# Side-chain substitutions in a minibinder against a SocA-like Panacea domain

A phenylalanine on a surface loop, two places along from a tryptophan, is the landmark of this binding site. The target is an antitoxin SocA-like Panacea domain-containing protein from Burkholderiales, possibly a single domain of it, and the binder is a helical minibinder of 76 residues. All structures and binding effects described here are computed, and none is measured.

Target sequence: MAYDAKAVANYFLDKAESSGTTLTPMKLQKLVFFAHGWHLGLNDEPLISDPIEAWQFGPVVPSLYHEFKHERAGAITGRATELDLEDFEYQVPAVRNDDIGVKKLMDSVWNTYGKLTAVQLSNLTHLPNSPWDLARKKYDGDMRSVPIDDDLIRTYFRQEAEKNRAKRAAAA

Starting binder sequence: MREMVRDAMKIIRELLRRGYVTEEEKAALREILARFEDLLARNGSEDEGNAIVADLEVVFEREFMREDRILEEERQ

Predicted structure:
């Protein structure tokens, strides 16, 4: 079952804190996108339920962007929250403690991408035939934001997984 | 480091061509691009390259945080 993007974002914010570092809003967006993409490509299921759009600097989850847009272009110091409709109190969404598979995926994403700069992550999302690139070409690239369908994301990351397997086989 | 610098320069050139950035930010991006070009031309150090990337990170984050306002204006 897919998570609220805020839960996935909070997981990465917790990882950054426990690692003695911080995340900017732009870097957080890229980590969430890559986690969603690899989950789709490897497990054929979405990680987040939120819509994803192609913005100028790469893929963005608008709901997550609006959560942190009042932060300055620096380190995020808080966590994303959600109003709980049952008690009308704000909750901090989280990945379930017993979801070992998703936590392993997100840890792998952190280990692969967490040390990269926002510039490096942005470049990876702008690669030719990336989901961002294909979505913007579908709409002629003139619109400031366009949707990125999960099918584009799944196809790309499945292909990346296959390329990685082929590279390992060739090196063997 | 040289590949990362060349990749960053490609993004800057695209932003200058098609990006929704202010004239002030375009000037900042052109200055950063010139610093990267100089770094590559004289085979500058990794520390120098990282310093330029850090300045670019500030520009990227600032422009990213501004993008929502442009989208909101267009929806009206």
């Amino acid at each position: 079952m897919a998570y609220d993007a805020k839960a996935v974002a909070n997981y990465f914010l917790d990882k950054a804190e426990s690692s003695g570092t911080t995340l900017t809003p732009m870097k957080l967006q890229k980590l969430v996108f890559f986690a969603h993409g690899w989950h789709l490509g490897l497990n054929d299921e979405p990680l987040i339920s939120d819509p994803i759009e192609a913005w100028q600097f790469g893929p963005v989850v608008p709901s997550l962007y609006h959560e942190f847009k009042h932060e300055r272009a620096g380190a995020i110091t808080g966590r994303a929250t959600e109003l709980d409709l049952e008690d009308f109190e704000y909750q901090v969404p989280a990945v379930r403690n017993d979801d070992i598979g998703v936590k392993k995926l997100m840890d792998s994403v952190w280990n692969t991408y967490g040390k990269l700069t926002a510039v490096q992550l942005s470049n990876l999302t702008h690669l030719p035939n990336s989901p961002w690139d294909l979505a913007r070409k579908k709409y002629d690239g003139d619109m400031r934001s366009v949707p990125i369908d999960d099918d584009l994301i799944r196809t790309y990351f499945r292909q990346e997984a296959e390329k990685n397997r082929a590279k390992r086989a060739a090196a063997a | 480091m040289r590949e990362m610098v060349r990749d960053a320069m490609k993004i800057i050139r695209e932003l200058l061509r098609r990006g929704y950035v202010t004239e002030e930010e375009k000037a900042a991006l052109r200055e950063i691009l010139a610093r990267f070009e100089d770094l590559l031309a004289r085979n500058g150090s990794e520390d120098e390259g990282n310093a330029i990337v850090a300045d670019l990170e500030v520009v990227f984050e600032r422009e990213f945080m501004r993008e929502d306002r442009i989208l909101e204006e267009e929806r009206q």

That phenylalanine is target Phe57. The binder's third helix runs past it, reaching from target Val119 at one end to Trp55 and Arg144 at the other, while its first helix lies against target Gln120 and Asn123. Each mutant is made from, and compared with, the best design so far, called the reference. Substitutions carry forward only when a mutant ranks better.

1. Asp68Leu ranks about the same as the starting design. On the third helix, the aspartate touches target Tyr65 and forms a salt bridge with target Lys69. Leucine gives up the bridge and rests against target Trp55 and Tyr65, while binder Phe64 loses contact with that tyrosine. The gains and losses plausibly cancel.

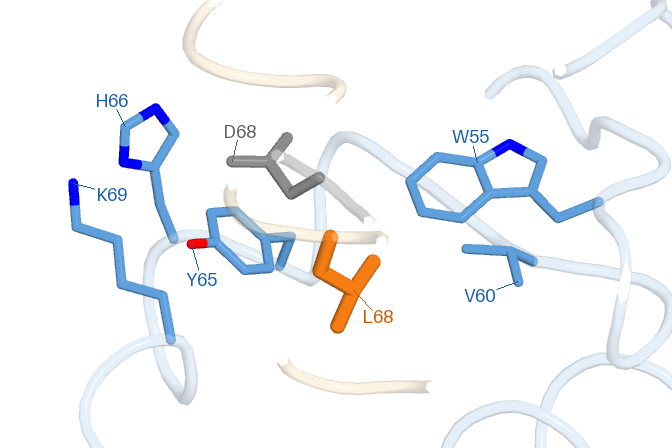
Asp68Leu, with the old side chain in gray, the new one in orange, and target residues including Trp55, Tyr65 and Lys69 in blue. Dashes in these pictures mark polar contacts in a single prediction; only those that persist from model to model count as bonds in the text.

2. Glu74Asp leaves predicted binding essentially unchanged. Near the end of the third helix, the glutamate only grazes target Arg144, whereas aspartate lies against it and forms a salt bridge. A charge pair at the rim may add little because water competes for both partners.

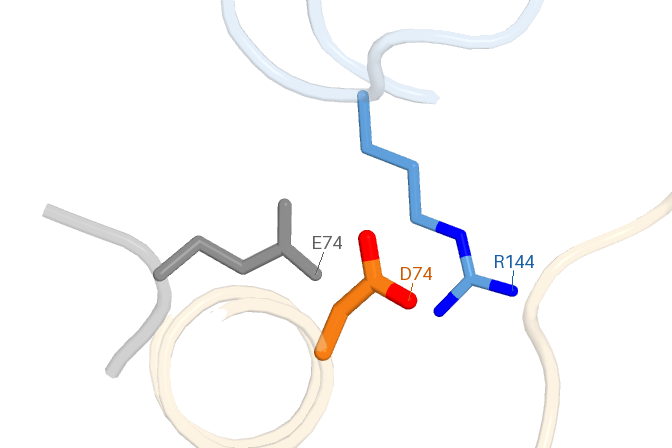
Glu74Asp beside target Arg144, with the old binder laid onto the new pose.

3. Tyr20His/Met65Trp ranks worse. In the reference, binder Tyr20 reaches from a loop to target Arg144, and binder Met65 fits against target Pro25, Lys69 and Ala73. The mutant cannot be placed reliably, so its contacts are unknown. A rigid indole may fit poorly where flexible methionine sits, but either substitution could be responsible.

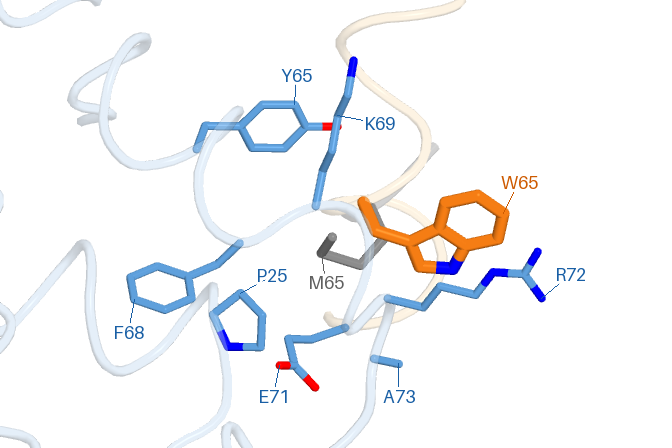
Met65Trp among target residues including Pro25, Tyr65, Lys69 and Ala73.

4. With Ile70Val, the ranking holds level. Both side chains lean from the third helix onto target Arg144, suggesting that isoleucine's extra carbon is dispensable. A salt bridge also appears between binder Arg18 and target Asp133, without evident benefit.

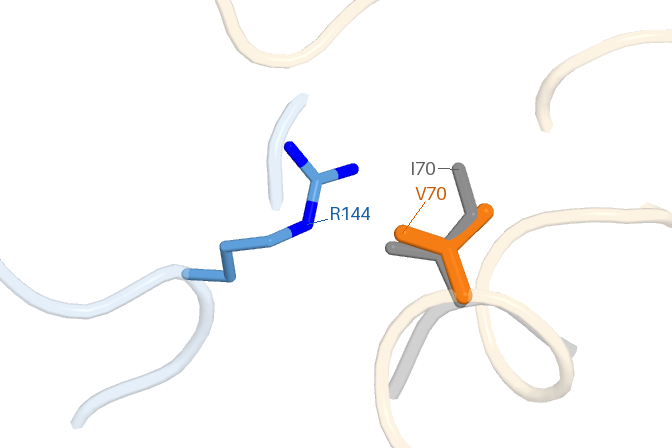
Ile70Val next to target Arg144.

5. Asp7Gly ranks better and becomes the reference. Position 7, on the first helix, hardly reaches target Asn123 in either form, but its neighbors gain contacts. Binder Met4 and Ala8 make backbone hydrogen bonds with that asparagine, and binder Ile11 meets target Ser122. Glycine usually costs helix stability, yet removing the carboxylate may let this helix settle closer to the target.

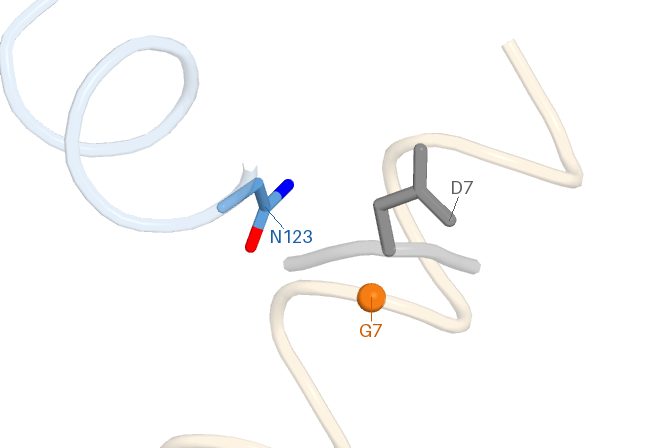
Asp7Gly near target Asn123.

6. Leu15Thr makes no appreciable difference to the ranking. Leucine on the first helix covers target Gln56 and Phe57, while the smaller threonine instead hydrogen-bonds to the glutamine. The polar contact seems to be a fair exchange for the packing.

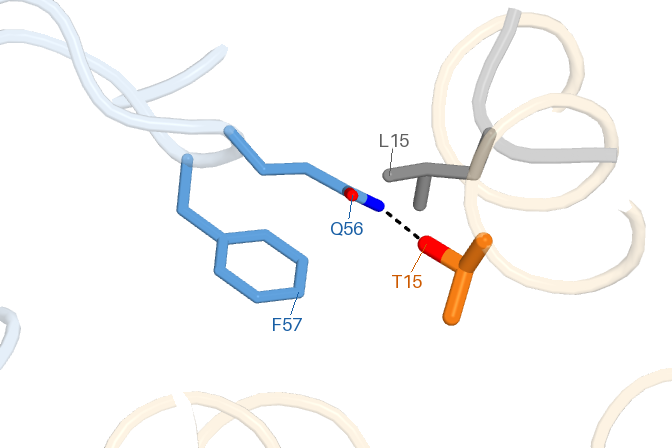
Leu15Thr with target Gln56 and Phe57.

7. For Arg18Ala, predicted binding stays about the same. The arginine, late in the first helix, places a positive charge near target Arg136, and alanine makes no lasting contact. Since removing the like charge brings no gain, any repulsion is probably mild.

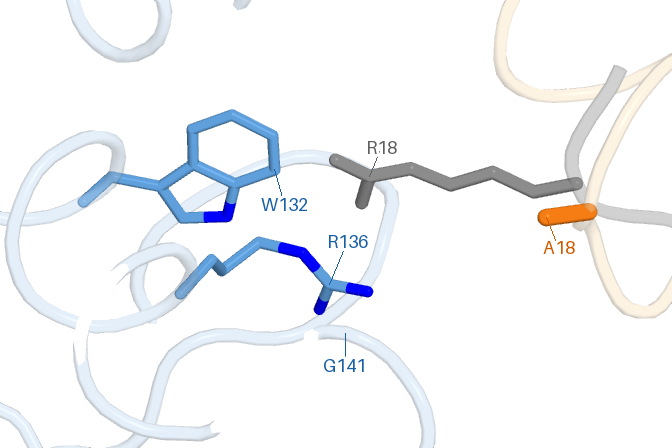
Arg18Ala with target Trp132, Arg136 and Gly141.

8. Glu57Leu gives weaker predicted binding. From the third helix, the glutamate hydrogen-bonds to target Thr117 and to the backbone of target Ala118 and Val119. Those last two begin a helix, where free backbone NH groups suit a carboxylate. Leucine touches all three residues but cannot accept hydrogen bonds, which points to the polar interactions as the important loss.

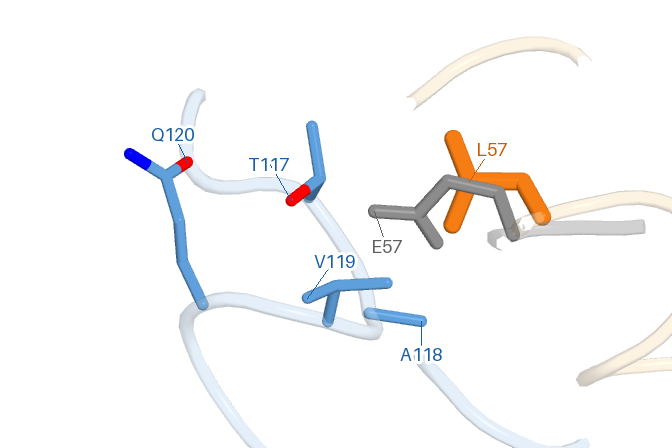
Glu57Leu with target Thr117, Ala118, Val119 and Gln120.

9. Glu57Leu/Leu71Trp ranks far worse. No dependable arrangement of the complex emerges. Besides removing the carboxylate, this mutant enlarges binder Leu71, which normally nestles among target Trp55, Arg144 and Ser145. The drop exceeds that of Glu57Leu alone, suggesting that tryptophan adds a penalty, perhaps through crowding.

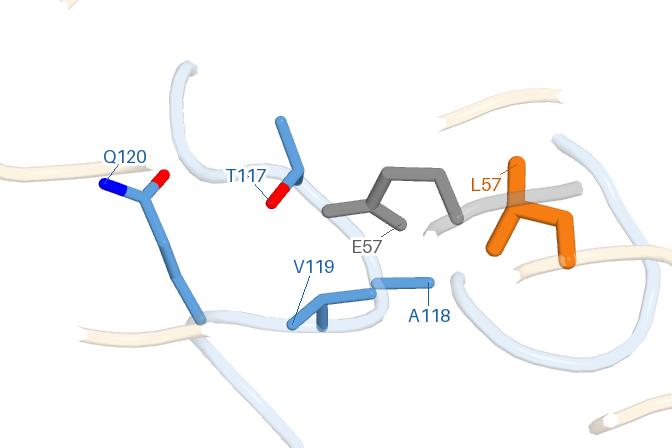
The Glu57Leu substitution of this pair, beside target Thr117, Ala118, Val119 and Gln120.

10. Arg18Asp ranks on a par with the reference. Reversing the charge could in principle create an attraction to target Arg136, but the short aspartate finds no stable partner. Together with the alanine mutant, this suggests that charge at binder position 18 matters little.

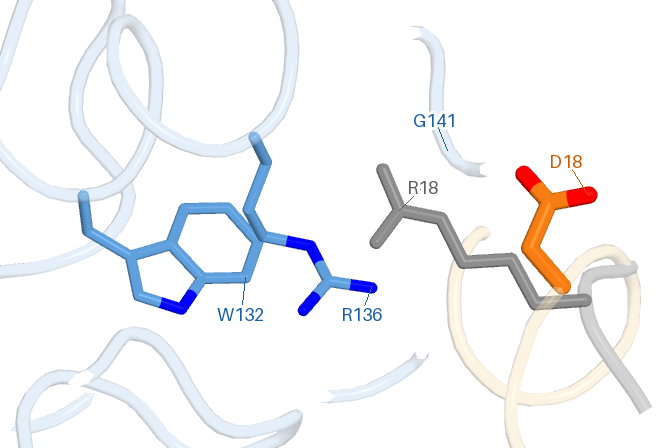
Arg18Asp with target Trp132, Arg136 and Gly141.

11. Ala8Ile makes predicted binding stronger and is carried forward. Isoleucine keeps the backbone hydrogen bond to target Asn123 and adds side-chain packing against both that residue and target Val119. Binder Val53 also meets this valine, and binder Met4 meets target Gln120, although the contacts that Met4 and Ile11 gain in mutant 5 disappear. The larger nonpolar group probably fills space that alanine leaves open.

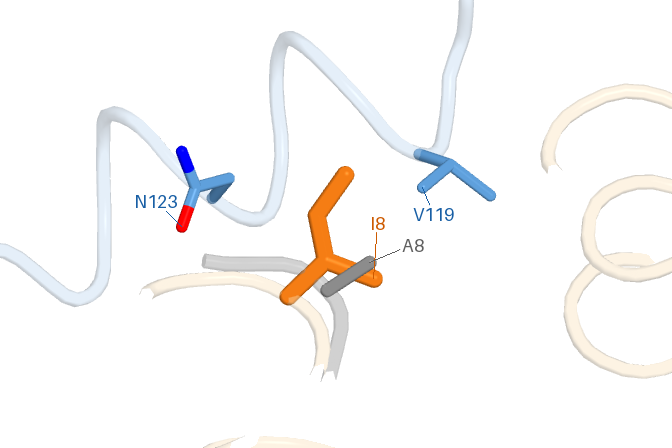
Ala8Ile with target Val119 and Asn123.

12. Leu15Ala/Val53Leu ranks better, so both substitutions enter the reference. On the third helix, Leu53 keeps the contact with target Val119 and extends to target Gln120. Binder Ala15 only brushes target Gln56 and leaves target Phe57, which binder Ile11 now touches. Longer reach at one position and repacking around the other could each help, and the pair does not separate them.

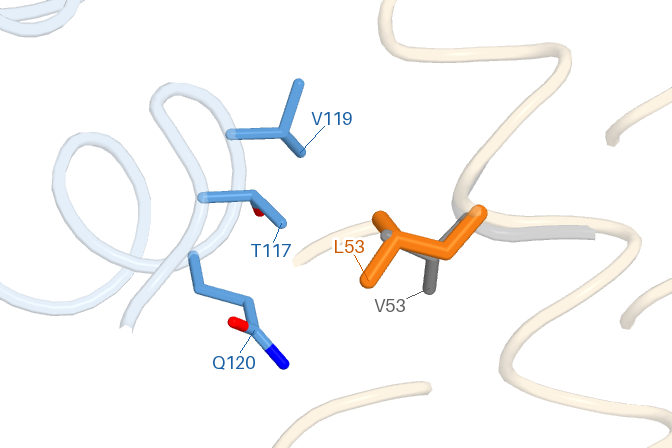
Val53Leu with target Thr117, Val119 and Gln120.

13. With Glu57Tyr, predicted binding is far weaker. Tyrosine hydrogen-bonds to target Thr24, but the bonds to target Thr117 and the Val119 backbone vanish, and binder Leu53 comes away from that valine. As with leucine, losing the carboxylate is a likely cause, and the bulky ring may also disturb nearby packing.

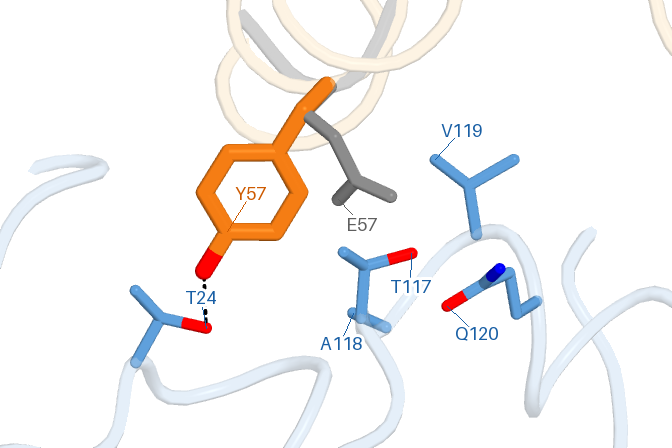
Glu57Tyr among target residues including Thr24, Thr117 and Val119.

14. Leu53Lys/Glu74Ile ranks worse. Lysine loses leucine's packing against target Val119 and scarcely reaches target Gln120. Binder Glu74 has a salt bridge to target Arg144 in this reference, which isoleucine exchanges for contact with target Met143, and binder Tyr20 and Ile70 also leave the arginine. The cost could come from placing charge by a nonpolar patch, from loosening the contacts around the arginine, or from both.

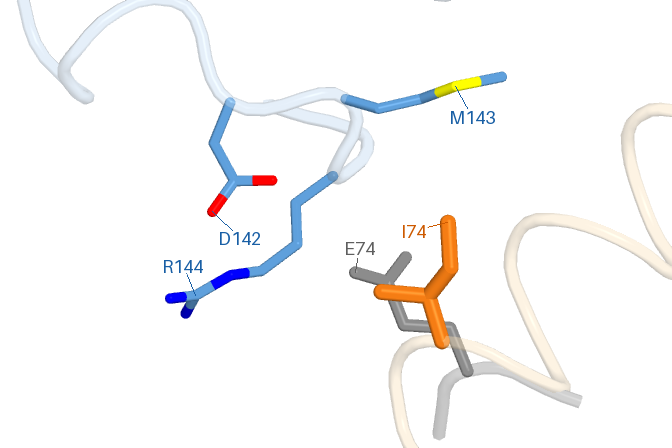
Glu74Ile with target Asp142, Met143 and Arg144.

15. Glu57Asp/Phe64Tyr has weaker predicted binding. The shorter aspartate still bonds to the backbone of target Val119 but misses target Thr117. Binder Phe64 sits in a largely nonpolar pocket formed by target Pro25, Met26, Gln29, Phe57, Val60 and Tyr65. Tyrosine there gains a hydrogen bond to the glutamine but loses packing against target Phe57 and Val60. Both substitutions look conservative, yet each sheds contacts, and either may explain the result.

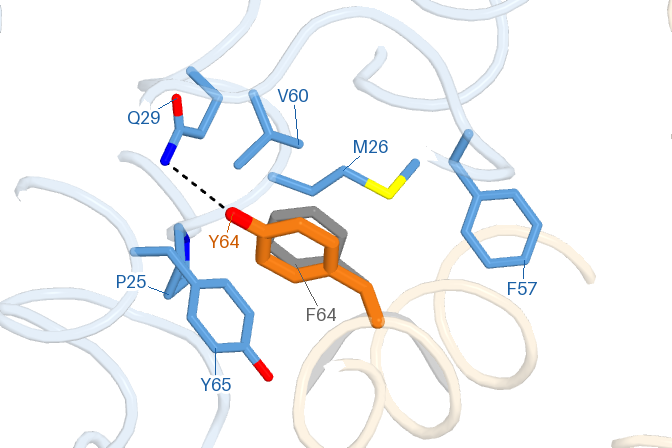
Phe64Tyr with target Pro25, Met26, Gln29, Phe57, Val60 and Tyr65.

16. Asp68Gly ranks better and is kept. Glycine gives up the hydrogen bonds to target Tyr65 and the salt bridge to target Lys69, leaving almost no direct contact. Elsewhere, binder Glu57 regains its bond to the target Ala118 backbone, and binder Phe60 and Glu61 engage target Met26, though binder Leu53 loses its packing. Leucine at position 68 also removes the charge, without benefit in the starting design, so small size may be what lets the helix reseat.

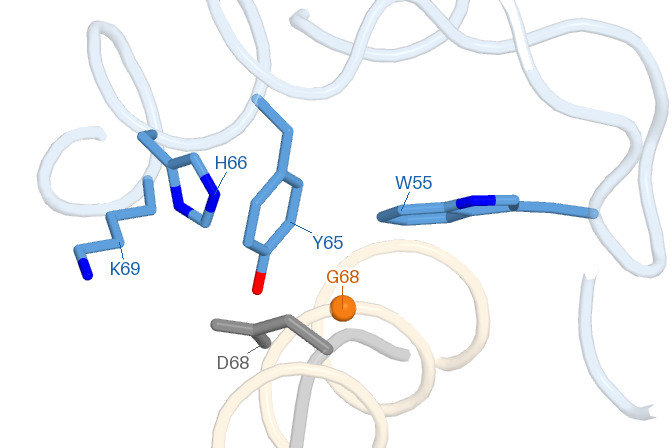
Asp68Gly with target Trp55, Tyr65, His66 and Lys69.

17. Tyr20Glu leaves the ranking much as it is. In the binder's loop, tyrosine's packing against target Arg144 gives way to a salt bridge with the same residue. Arginine can partner either an aromatic ring or a carboxylate, and here the two appear comparable.

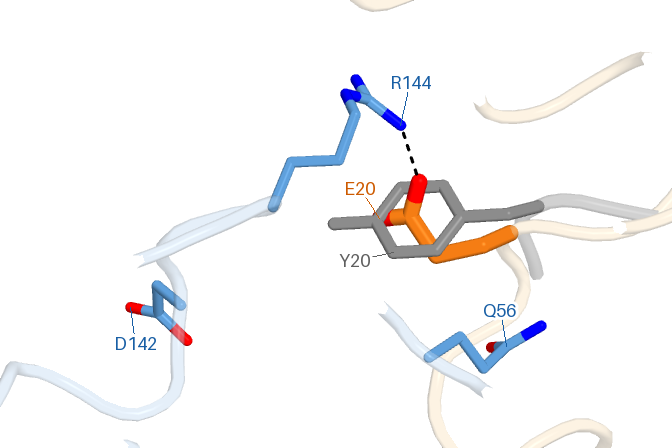
Tyr20Glu with target Gln56, Asp142 and Arg144.

18. Glu63Ile yields stronger predicted binding and becomes the reference. Both side chains lie against target Phe57 from the third helix. Farther along, binder Glu72 gains packing against target Tyr65, while binder Glu74 loses its packing against target Arg144. The contacts alone do not explain the gain, but a hydrocarbon is plausibly a better neighbor for the phenyl ring than a carboxylate that must shed water.

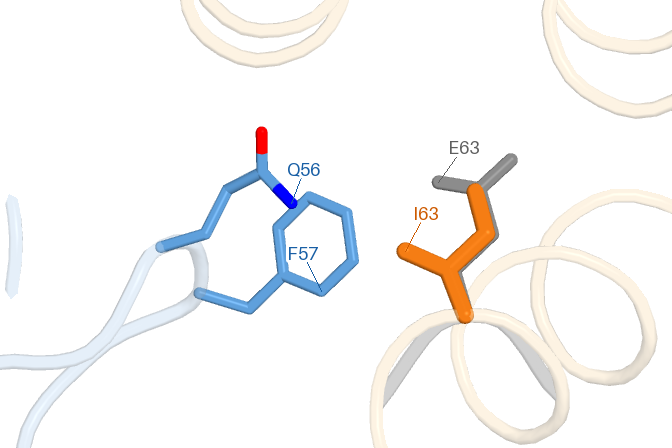
Glu63Ile with target Gln56 and Phe57.

The best design overall is mutant 18, which carries Asp7Gly/Ala8Ile/Leu15Ala/Val53Leu/Glu63Ile/Asp68Gly and ranks far better than the start, with a confidently predicted interface.

Final binder sequence: MREMVRGIMKIIREALRRGYVTEEEKAALREILARFEDLLARNGSEDEGNAILADLEVVFERIFMREGRILEEERQ

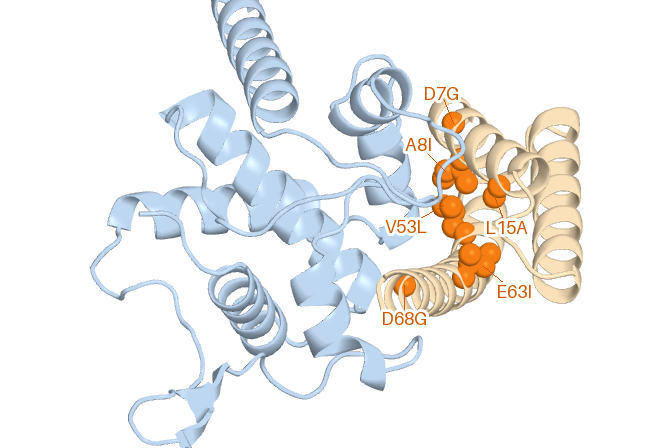
The whole final complex, with the target in pale blue, the binder in pale orange, and side chains that differ from the start as orange spheres.

Against this target, the predictions favor a nonpolar binding face with a precisely placed polar anchor. The anchor is binder Glu57, which bonds to target Thr117 and the start of the adjoining helix. The face includes binder Ile8 against target Val119 and Asn123, Ile63 against target Phe57, and Phe64 in the pocket by target Pro25 and Met26. Binder Ile11, Phe60, Glu61, Met65 and Leu71 also carry the modelled interface, although none is varied alone.

The predictions also favor glycine over aspartate at binder positions 7 and 68, and alanine at 15 together with leucine at 53. Binder positions 18, 20, 70 and 74 tolerate the single substitutions tried, and new salt bridges at this rim bring no clear gain. The clearest thing to avoid is replacing binder Glu57 with a nonpolar or aromatic residue. On the less certain evidence of paired substitutions, the predictions also discourage tryptophan at binder positions 65 and 71, lysine at 53, aspartate at 57 and tyrosine at 64.